# An antibody Fv against a Lentilactobacillus Fido domain-containing protein

The starting design was an antibody Fv that sat against a patch of helices and loops on a Fido domain-containing protein from Lentilactobacillus, mainly through its heavy CDR-H2 loop. All structures and effects on binding here were computed from a predicted interface, not measured.

Target: MNYLTKDDLIEINRLVIAAAQEGTVGVADPHGLETIVQQPSQQFFGREAYPNIWLKAAFLLQKITKKPVFFDGNKRTAFMATAFFLDLNNYSLKVSAQDGQDLVMETTLSADTEEQMVKIALFIKENSTLITR

Starting design: VH: QVQLVQSGAEVKKPGASVKVSCKAFGYTFTNSYMHWVRQAPGQGLEWVGWILQELDYIRYAQKFQGRVTMTRDTSISTAYMELSRLRSDDTAVYYCARLDVDGNSGLDSWGQGTMVTVSS VL: DIQMTQSPSSVSASVGDRVTIACQASQYVDNALNWYQQRPGKAPQLLIYKASSLQSGVPSRFSGSGSGTDFTLTINSLQPEDFATYYCQQSQYLPLTFGGGTKLEIK

Co-folded model of the target and the binder:
């Protein structure tokens, strides 16, 4: 499993802000960012807290969206970070622009819960394909 | 239509382990959570944990962390809960209960319960 | 952990009465509140989910209301089969937690 680093997330945020040509680049919550980076690989009693790529991807989408760690661009950063994480692990997220917006909007409007993370994970799983290399 | 059938009552000594099974009928097993809830005699309901069948995703209540293991065998639509290092205060009826993945429908089907008695 | 406080712990009522059971969460749970009925010696059965949605097959004399921290189960025109113990349960955050129960007895 290949994970995003803190620097990866910061760079994704810079790219999102640059593309928008508006907003402030930077980390508003450094502790929250560190938590988001460390949690996908976390273990309890020898068992992974997020035991597959789908839950790890859903964690990234949900937590960056719900707990804004950057000054601006959190929704776009969350989506791009999720897509990049999947790509690092040989999956391509195949969604229309509208489905991507709906996913981010539903994540924004729903509660920050384990049950919602599971729904996100199952959506990502259904809409991702293995990249043949 | 939905039915959950649990294994029979068990009597255990302190320090032993128990493994309760819950066989599911009448729905897509992999598209659901299986929750485990216990009820000590004359007491209320206490959540033990859940397993999401599709992703093998598990969460336990903190007081059971390290003593409980939830597993499933999707080929026979059966969930399991194993509780180790049993104490007398683990004496309870243990229920399995289904939650549909589509969310907030509550625990809409329950097994009949398995009485686990821990006595010296 | 979110503590769920039910009141009353028991109530005595007659067939045809209207009964109200309260449930209070120790913190905000939105509408993620379910109600269960448990008859003696039986497994619980879901009555109400999402605070106010009636489970399929449950009589319309049952209703739920509330959001946030304060919730109510109402039974209009009690029937003999309604004498049971009732539990609320929050499903917003783990661990899932139940109220202490309300025993409804025949007067």
């Amino acid at each position: 499993m290949n994970y995003l680093t803190k620097d990866d997330l910061i760079e994704i945020n810079r790219l999102v802000i640059a593309a928008a040509q508006e907003g402030t680049v930077g980390v508003a919550d450094p502790h929250g960012l560190e938590t988001i980076v460390q949690q996908p690989s976390q273990q309890f009693f020898g068992r992974e807290a997020y035991p597959n790529i789908w839950l790890k991807a859903a964690f990234l989408l949900q937590k960056i969206t719900k707990k804004p760690v950057f000054f601006d661009g959190n929704k776009r950063t969350a989506f791009m970070a999720t897509a990049f994480f999947l790509d690092l692990n040989n999956y391509s997220l195949k969604v229309s622009a509208q489905d991507g917006q709906d996913l981010v909007m539903e994540t924004t409007l729903s509660a920050d819960t384990e049950e919602q993370m599971v729904k996100i994970a199952l959506f990502i799983k259904e809409n991702s394909t293995l990249i043949t290399r | 239509q939905v039915q959950l059938v649990q294994s029979g009552a068990e009597v255990k000594k302190p320090g032993a382990s128990v493994k309760v099974s819950c066989k599911a009928f009448g729905y897509t097993f992999t598209n659901s959570y299986m929750h485990w809830v216990r009820q000590a005699p004359g007491q209320g309901l206490e959540w033990v944990g859940w397993i999401l069948q599709e992703l093998d995703y598990i969460r336990y209540a903190q007081k059971f962390q390290g003593r409980v293991t939830m597993t499933r065998d999707t080929s026979i639509s059966t969930a399991y809960m194993e509780l180790s290092r049993l104490r007398s205060d683990d004496t309870a009826v243990y229920y399995c209960a289904r939650l549909d993945v589509d969310g907030n429908s509550g625990l809409d089907s329950w097994g009949q319960g398995t009485m686990v008695t821990v006595s010296s | 952990d979110i503590q769920m406080t039910q009141s009353p712990s028991s109530v005595s009522a007659s067939v045809g009465d209207r009964v109200t059971i309260a449930c209070q969460a120790s913190q905000y749970v939105d509408n993620a509140l379910n109600w269960y009925q448990q008859r003696p010696g039986k497994a619980p059965q879901l009555l109400i989910y999402k605070a106010s949605s009636l489970q399929s097959g449950v009589p319309s004399r049952f209703s739920g209301s509330g959001s946030g921290t304060d919730f109510t189960l109402t039974i209009n025109s009690l029937q003999p089969e309604d004498f049971a113990t009732y539990y609320c349960q929050q499903s917003q955050y783990l661990p899932l937690t139940f109220g202490g129960g309300t025993k409804l007895e025949i007067k």

With residues numbered sequentially along each chain, heavy Tyr33, Leu52 and Tyr57 gathered around target Val118, while heavy Leu55 lay against target Leu55 and Leu122. Salt bridges joined heavy Glu54 to target Lys125, heavy Asp56 to target Arg47, and heavy Arg59 to target Glu114, which light Leu94 also touched. Each design was compared with the parent sequence, meaning the best one so far.

## CDR-H2 and the neighbouring loops

With heavy L52V and L55S, the predicted grip on the target loosened greatly. Heavy Leu52 had rested on target Val118, and heavy Leu55 on the target's leucines. Serine would cover such a hydrophobic surface poorly, but the variant could not be placed reliably, so its contacts were unknown.

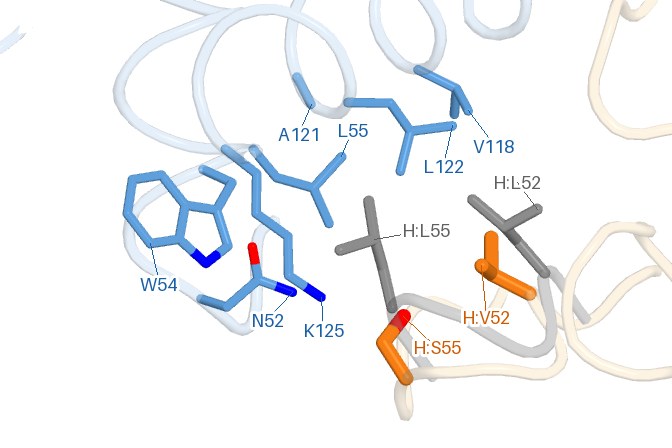
Heavy L55S and L52V laid onto the parent pose near target Leu55, Val118 and Leu122, with old side chains gray, new ones orange and target residues blue. Here and below, any dashes link polar atoms that lie close in one sampled model; the text goes by what most predictions agree on, which may be fewer bonds.

As a result of heavy L55A and Y57L, much predicted affinity was lost. Heavy Tyr57 had touched target Tyr50, Pro51, Leu55 and Val118 and hydrogen-bonded to Glu114. No dependable pose emerged, but both substitutions reduced side-chain bulk, and leucine has no hydroxyl to offer.

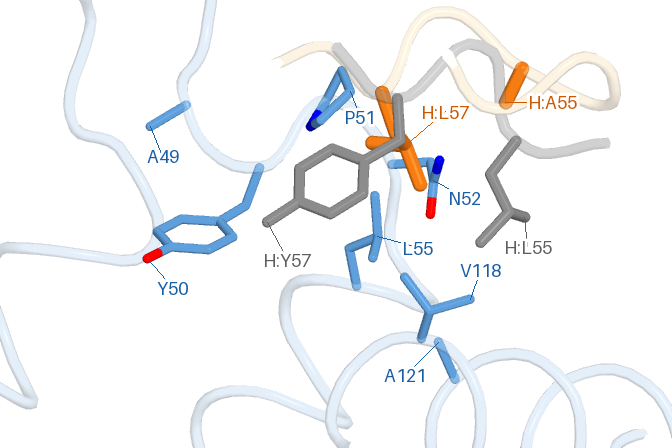
Heavy Y57L and L55A laid onto the parent pose near target Tyr50, Pro51, Leu55 and Val118.

Under heavy R59Q with light S91R, the modelled interaction was strongly disfavoured. Heavy Arg59 had bonded to target Glu114 and the backbone of Ala49, while light Ser91 only grazed target Glu115. Glutamine cannot form a salt bridge, a plausible cost, although the new arrangement was uncertain.

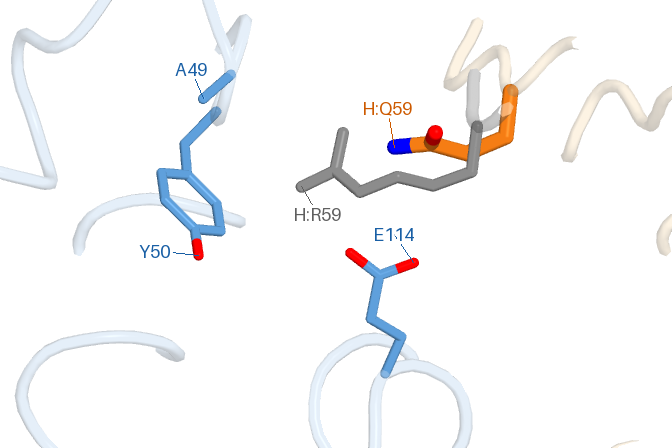
Heavy R59Q beside target Ala49, Tyr50 and Glu114.

The computed grip of the light Q92N and L94Y variant loosened sharply. Light Gln92 had skimmed target Ala111, Thr113 and Glu115, and light Leu94 had leaned on target Glu114. Tyrosine may have been too bulky there, but no trustworthy structure showed this.

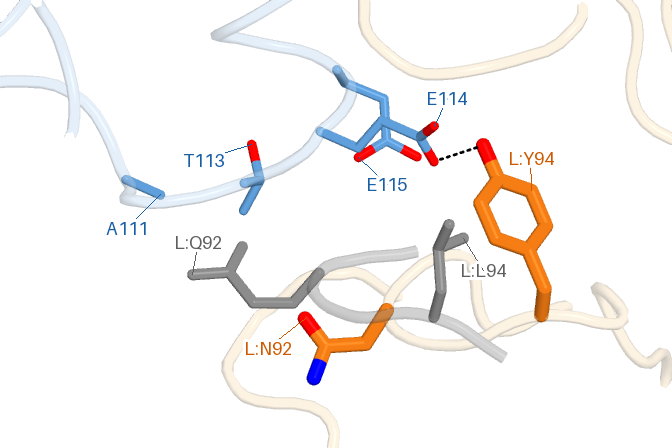
Light L94Y and Q92N beside target Ala111, Thr113, Glu114 and Glu115.

With heavy L55F, Y57F, R59H and G103A together, predicted affinity fell steeply. Heavy Gly103 had made no lasting contact, but the hydroxyl of heavy Tyr57 and the charge of heavy Arg59 had both engaged target Glu114. Losing them may explain why the design found no settled position.

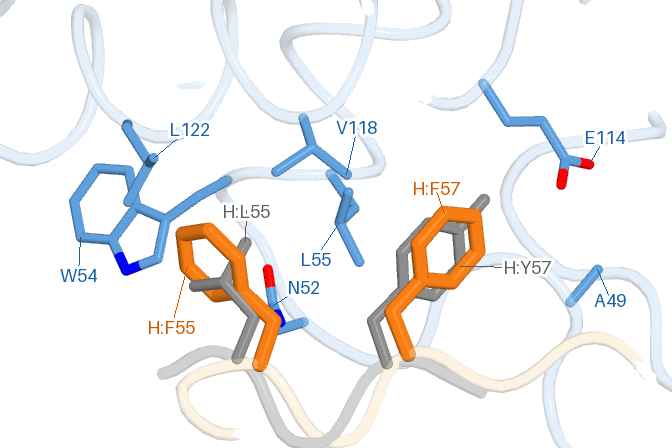
Heavy L55F and Y57F among target Trp54, Leu55, Glu114, Val118 and Leu122.

Under heavy L52D and light Y93K, interaction was predicted to be disfavoured. Light Tyr93 had only brushed target Asp112 and Thr113, whereas heavy Leu52 had covered target Val118. The pose was unresolved, but burying a carboxylate against valine would probably be costly.

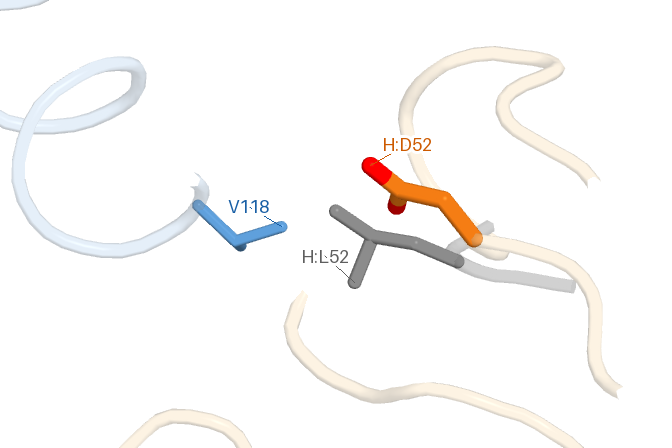
Heavy L52D laid onto the parent pose beside target Val118.

Heavy W50Y with Y57R loosened the modelled grip greatly. Heavy Trp50 had made only glancing contact with target Glu114 and Glu115. Trading the well-packed ring of heavy Tyr57 for a flexible, charged chain seemed the likelier problem, though no reliable pose confirmed it.

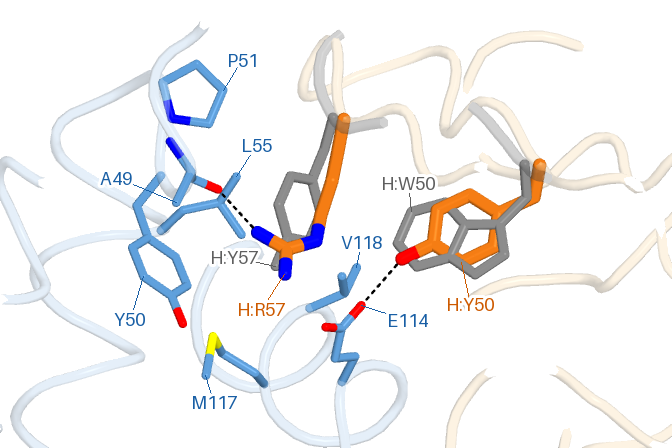
Heavy Y57R and W50Y near target Tyr50, Pro51, Leu55, Glu114 and Val118.

As a result of heavy I58T and D102S, a large amount of computed affinity was lost. Heavy Ile58 had lain against target Arg47, and heavy Asp102 had no regular partner on the target. The variant's placement was uncertain, and these contacts did not explain so large a loss.

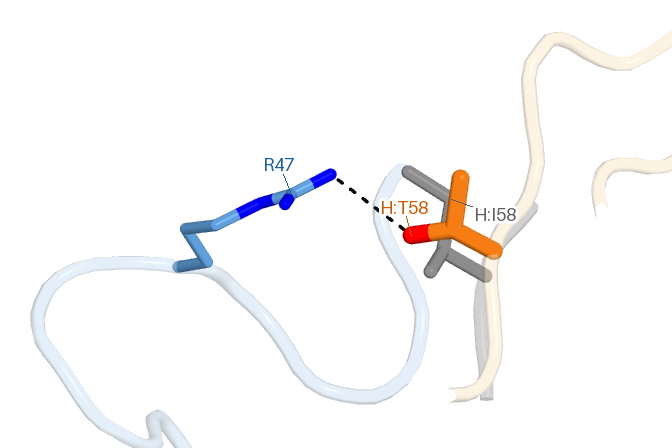
Heavy I58T beside target Arg47.

Under heavy R59K and light L94I, the predicted interaction was heavily disfavoured. Both original residues had met target Glu114. Charge and hydrophobicity were conserved, yet no clear pose remained, suggesting that side-chain shape or hydrogen-bond geometry mattered at one or both positions.

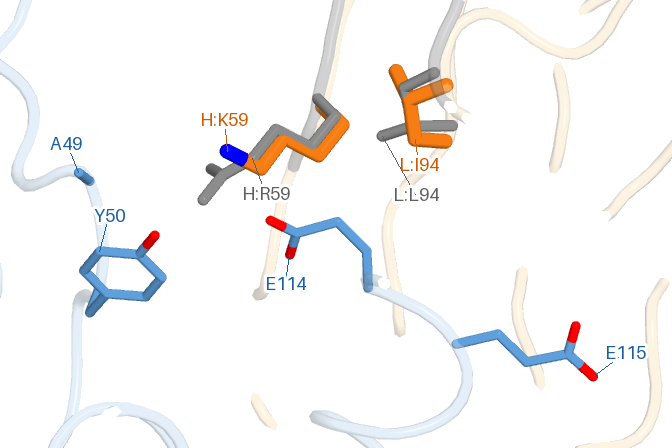
Heavy R59K and light L94I beside target Ala49, Tyr50, Glu114 and Glu115.

The expected grip of the heavy L107M and light S91T variant was far looser. Heavy Leu107 had no consistent target contact, and light Ser91 scarcely reached target Glu115. With the new pose undetermined, the contacts offered no explanation, and the starting design remained the parent sequence.

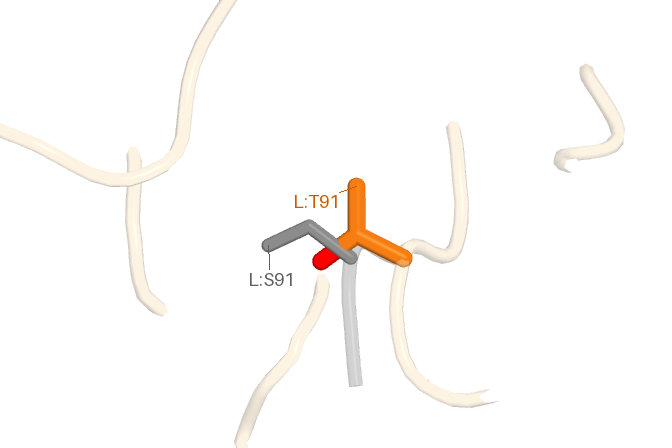
Light S91T, with no target residue near enough to be drawn.

## CDR-H1, CDR-L3 and the target helix

As a result of heavy N31R and light Q92L, predicted affinity was gained. Heavy Asn31 had lacked a stable partner, whereas the longer, positive Arg31 formed a salt bridge with target Glu126. Light Leu92 merely grazed target Thr113. Elsewhere, heavy Leu55 gained contact with target Trp54, and heavy Asp56 lost its bonds to target Arg47. The new salt bridge was a likely contributor, though it was not tested alone. Both substitutions were carried forward.

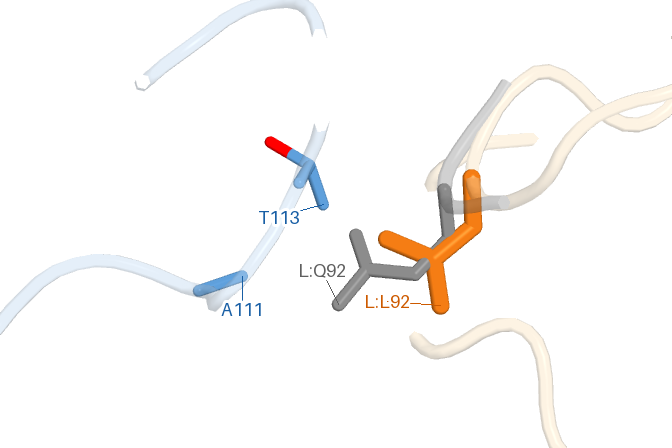
Light Q92L beside target Ala111 and Thr113.

Under heavy L52V and light S91R, the modelled interaction was strongly favoured. Heavy Val52 kept the contact with target Val118. Light Arg91 lay along target Glu115 and formed a salt bridge that serine could not, while light Leu92 settled onto target Thr113. Both substitutions joined the parent sequence. Each had appeared earlier in a much poorer design, suggesting that their earlier companions, or the different background, had accounted for those losses.

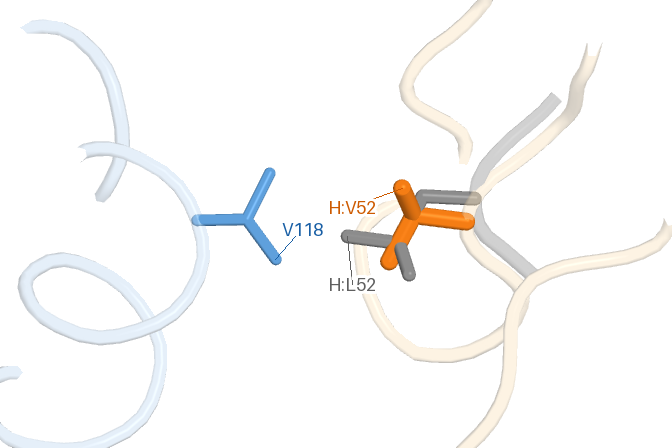
Heavy L52V beside target Val118.

## CDR-H3 and the centre of the interface

With heavy S105F and light S52T, the predicted grip loosened. Unlike the serine, heavy Phe105 reached target Glu115, Gln116 and Lys119, while light position 52 stayed out of steady contact. Heavy Tyr33 gained contact with target Glu115, and light Asp30 with target Ala111, but light Leu92 and Tyr93 came off target Thr113. That shift may have outweighed the added packing, and the design was dropped.

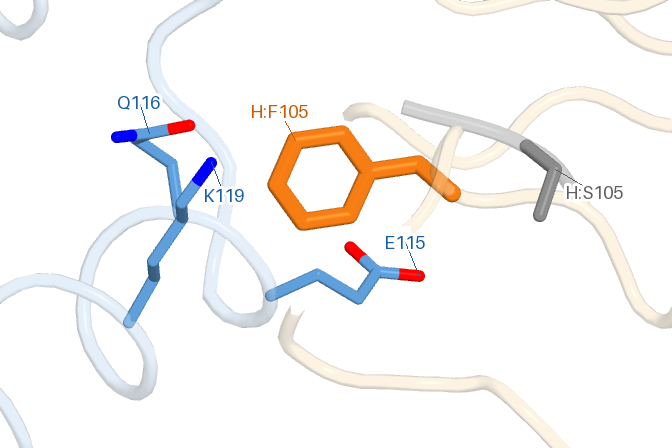
Heavy S105F beside target Glu115, Gln116 and Lys119, with the old binder laid onto the new pose.

As a result of heavy E54D and V101S, much computed affinity was lost. Both parent residues had touched target Leu122, and heavy Glu54 had paired with target Lys125. The variant had no convincing placement, but aspartate's shorter reach and serine's polarity could each have weakened these contacts.

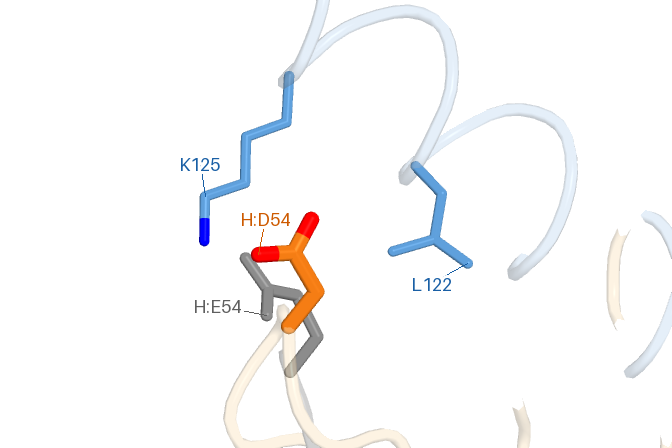
Heavy E54D beside target Leu122 and Lys125.

Under heavy V52Y, E54Q and R59F with light L94F, interaction was predicted to be greatly disfavoured. Aromatic rings replaced the side chains facing target Val118 and Glu114, and the charge paired with target Lys125 disappeared. Crowding and lost salt bridges were both plausible, but the pose was too uncertain to tell.

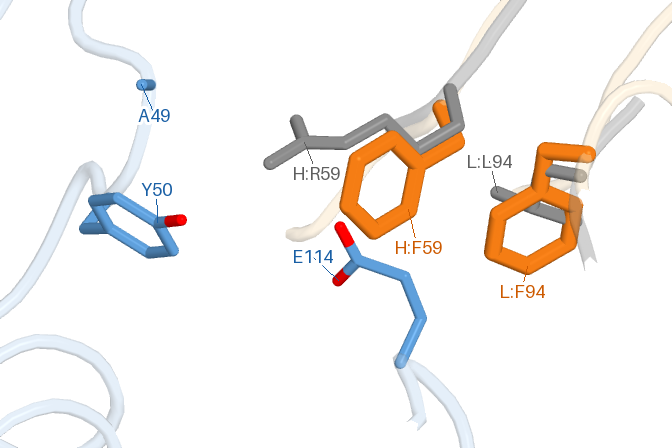
Heavy R59F and light L94F laid onto the parent pose near target Ala49, Tyr50 and Glu114.

With heavy Y33I, Q53E and S105F plus light L92M, the modelled grip tightened. Heavy Ile33 kept tyrosine's contact with target Val118 and added Glu115, while heavy Phe105 again covered target Glu115, Gln116 and Lys119. Light Met92 rested on target Asp112 instead of Thr113, and heavy position 53 still had no steady partner.

Target Glu115 also gained a hydrogen bond from heavy His35 and packing from heavy Trp50. Heavy Glu54 exchanged its salt bridge with target Lys125 for a backbone hydrogen bond, heavy Arg59 lost its bond to target Ala49, and light Tyr93 left target Thr113. The smaller heavy Ile33 may have helped accommodate the phenylalanine, but no single substitution could be credited. All four were carried forward.

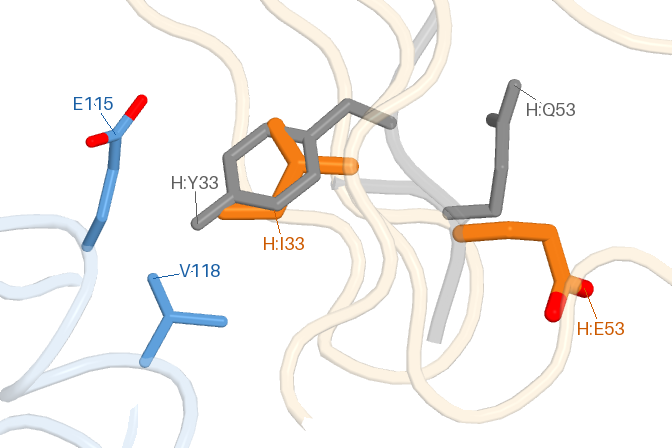
Heavy Y33I and Q53E with target Glu115 and Val118.

As a result of heavy R31I and Y57T, predicted affinity dropped sharply. Heavy Ile31 lost the salt bridge to target Glu126. Heavy Thr57 still touched target Leu55 but gave up Pro51, Val118 and the hydrogen bond to Glu114. Heavy Leu55 reached target Val118, heavy Arg59 regained target Ala49, and heavy Glu54 no longer sat near the like charge of target Glu126, yet these changes apparently fell short. Neither substitution was kept.

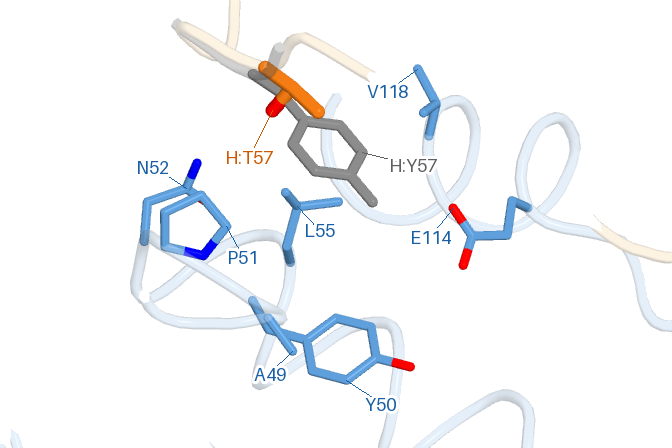
Heavy Y57T among target Pro51, Leu55, Glu114 and Val118.

## The whole interface

The best design carried heavy N31R, Y33I, L52V, Q53E and S105F with light S91R and Q92M. It was predicted to bind far better than the start, with a confidently modelled interface.

Best design: VH: QVQLVQSGAEVKKPGASVKVSCKAFGYTFTRSIMHWVRQAPGQGLEWVGWIVEELDYIRYAQKFQGRVTMTRDTSISTAYMELSRLRSDDTAVYYCARLDVDGNFGLDSWGQGTMVTVSS VL: DIQMTQSPSSVSASVGDRVTIACQASQYVDNALNWYQQRPGKAPQLLIYKASSLQSGVPSRFSGSGSGTDFTLTINSLQPEDFATYYCQQRMYLPLTFGGGTKLEIK

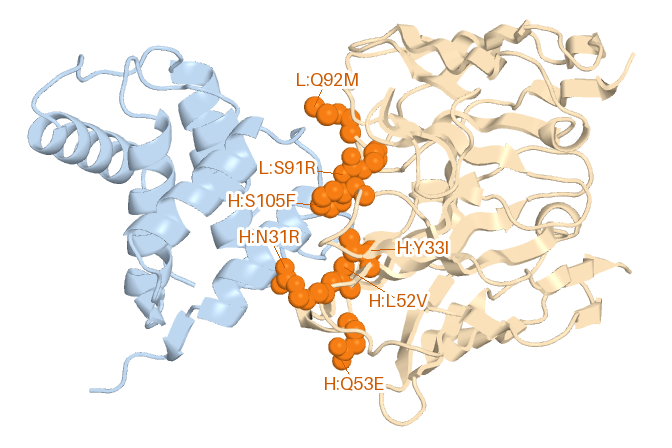
The whole final complex, with the target pale blue, the binder pale orange and side chains that differ from the start as orange spheres.

The predictions favoured hydrophobic cover for target Leu55, Val118 and Leu122, supplied by heavy Ile33, Val52, Leu55, Tyr57 and Val101. Around that core, they favoured partners for the target's glutamates: heavy Arg31 for Glu126, light Arg91 for Glu115, and the heavy Tyr57 hydroxyl, with light Leu94 alongside, for Glu114. Phenylalanine at heavy 105 added packing, but its value appeared to depend on the accompanying substitutions.

Every design that replaced heavy Glu54, Leu55, Tyr57 or Arg59, or light Leu94, fared far worse, although none of those changes was tested alone and heavy Arg59 was not among the best design's main contacts. The predictions therefore favoured keeping those residues, avoiding small polar or charged side chains against the hydrophobic core, and reaching target Glu115 and Glu126 with long, positive ones.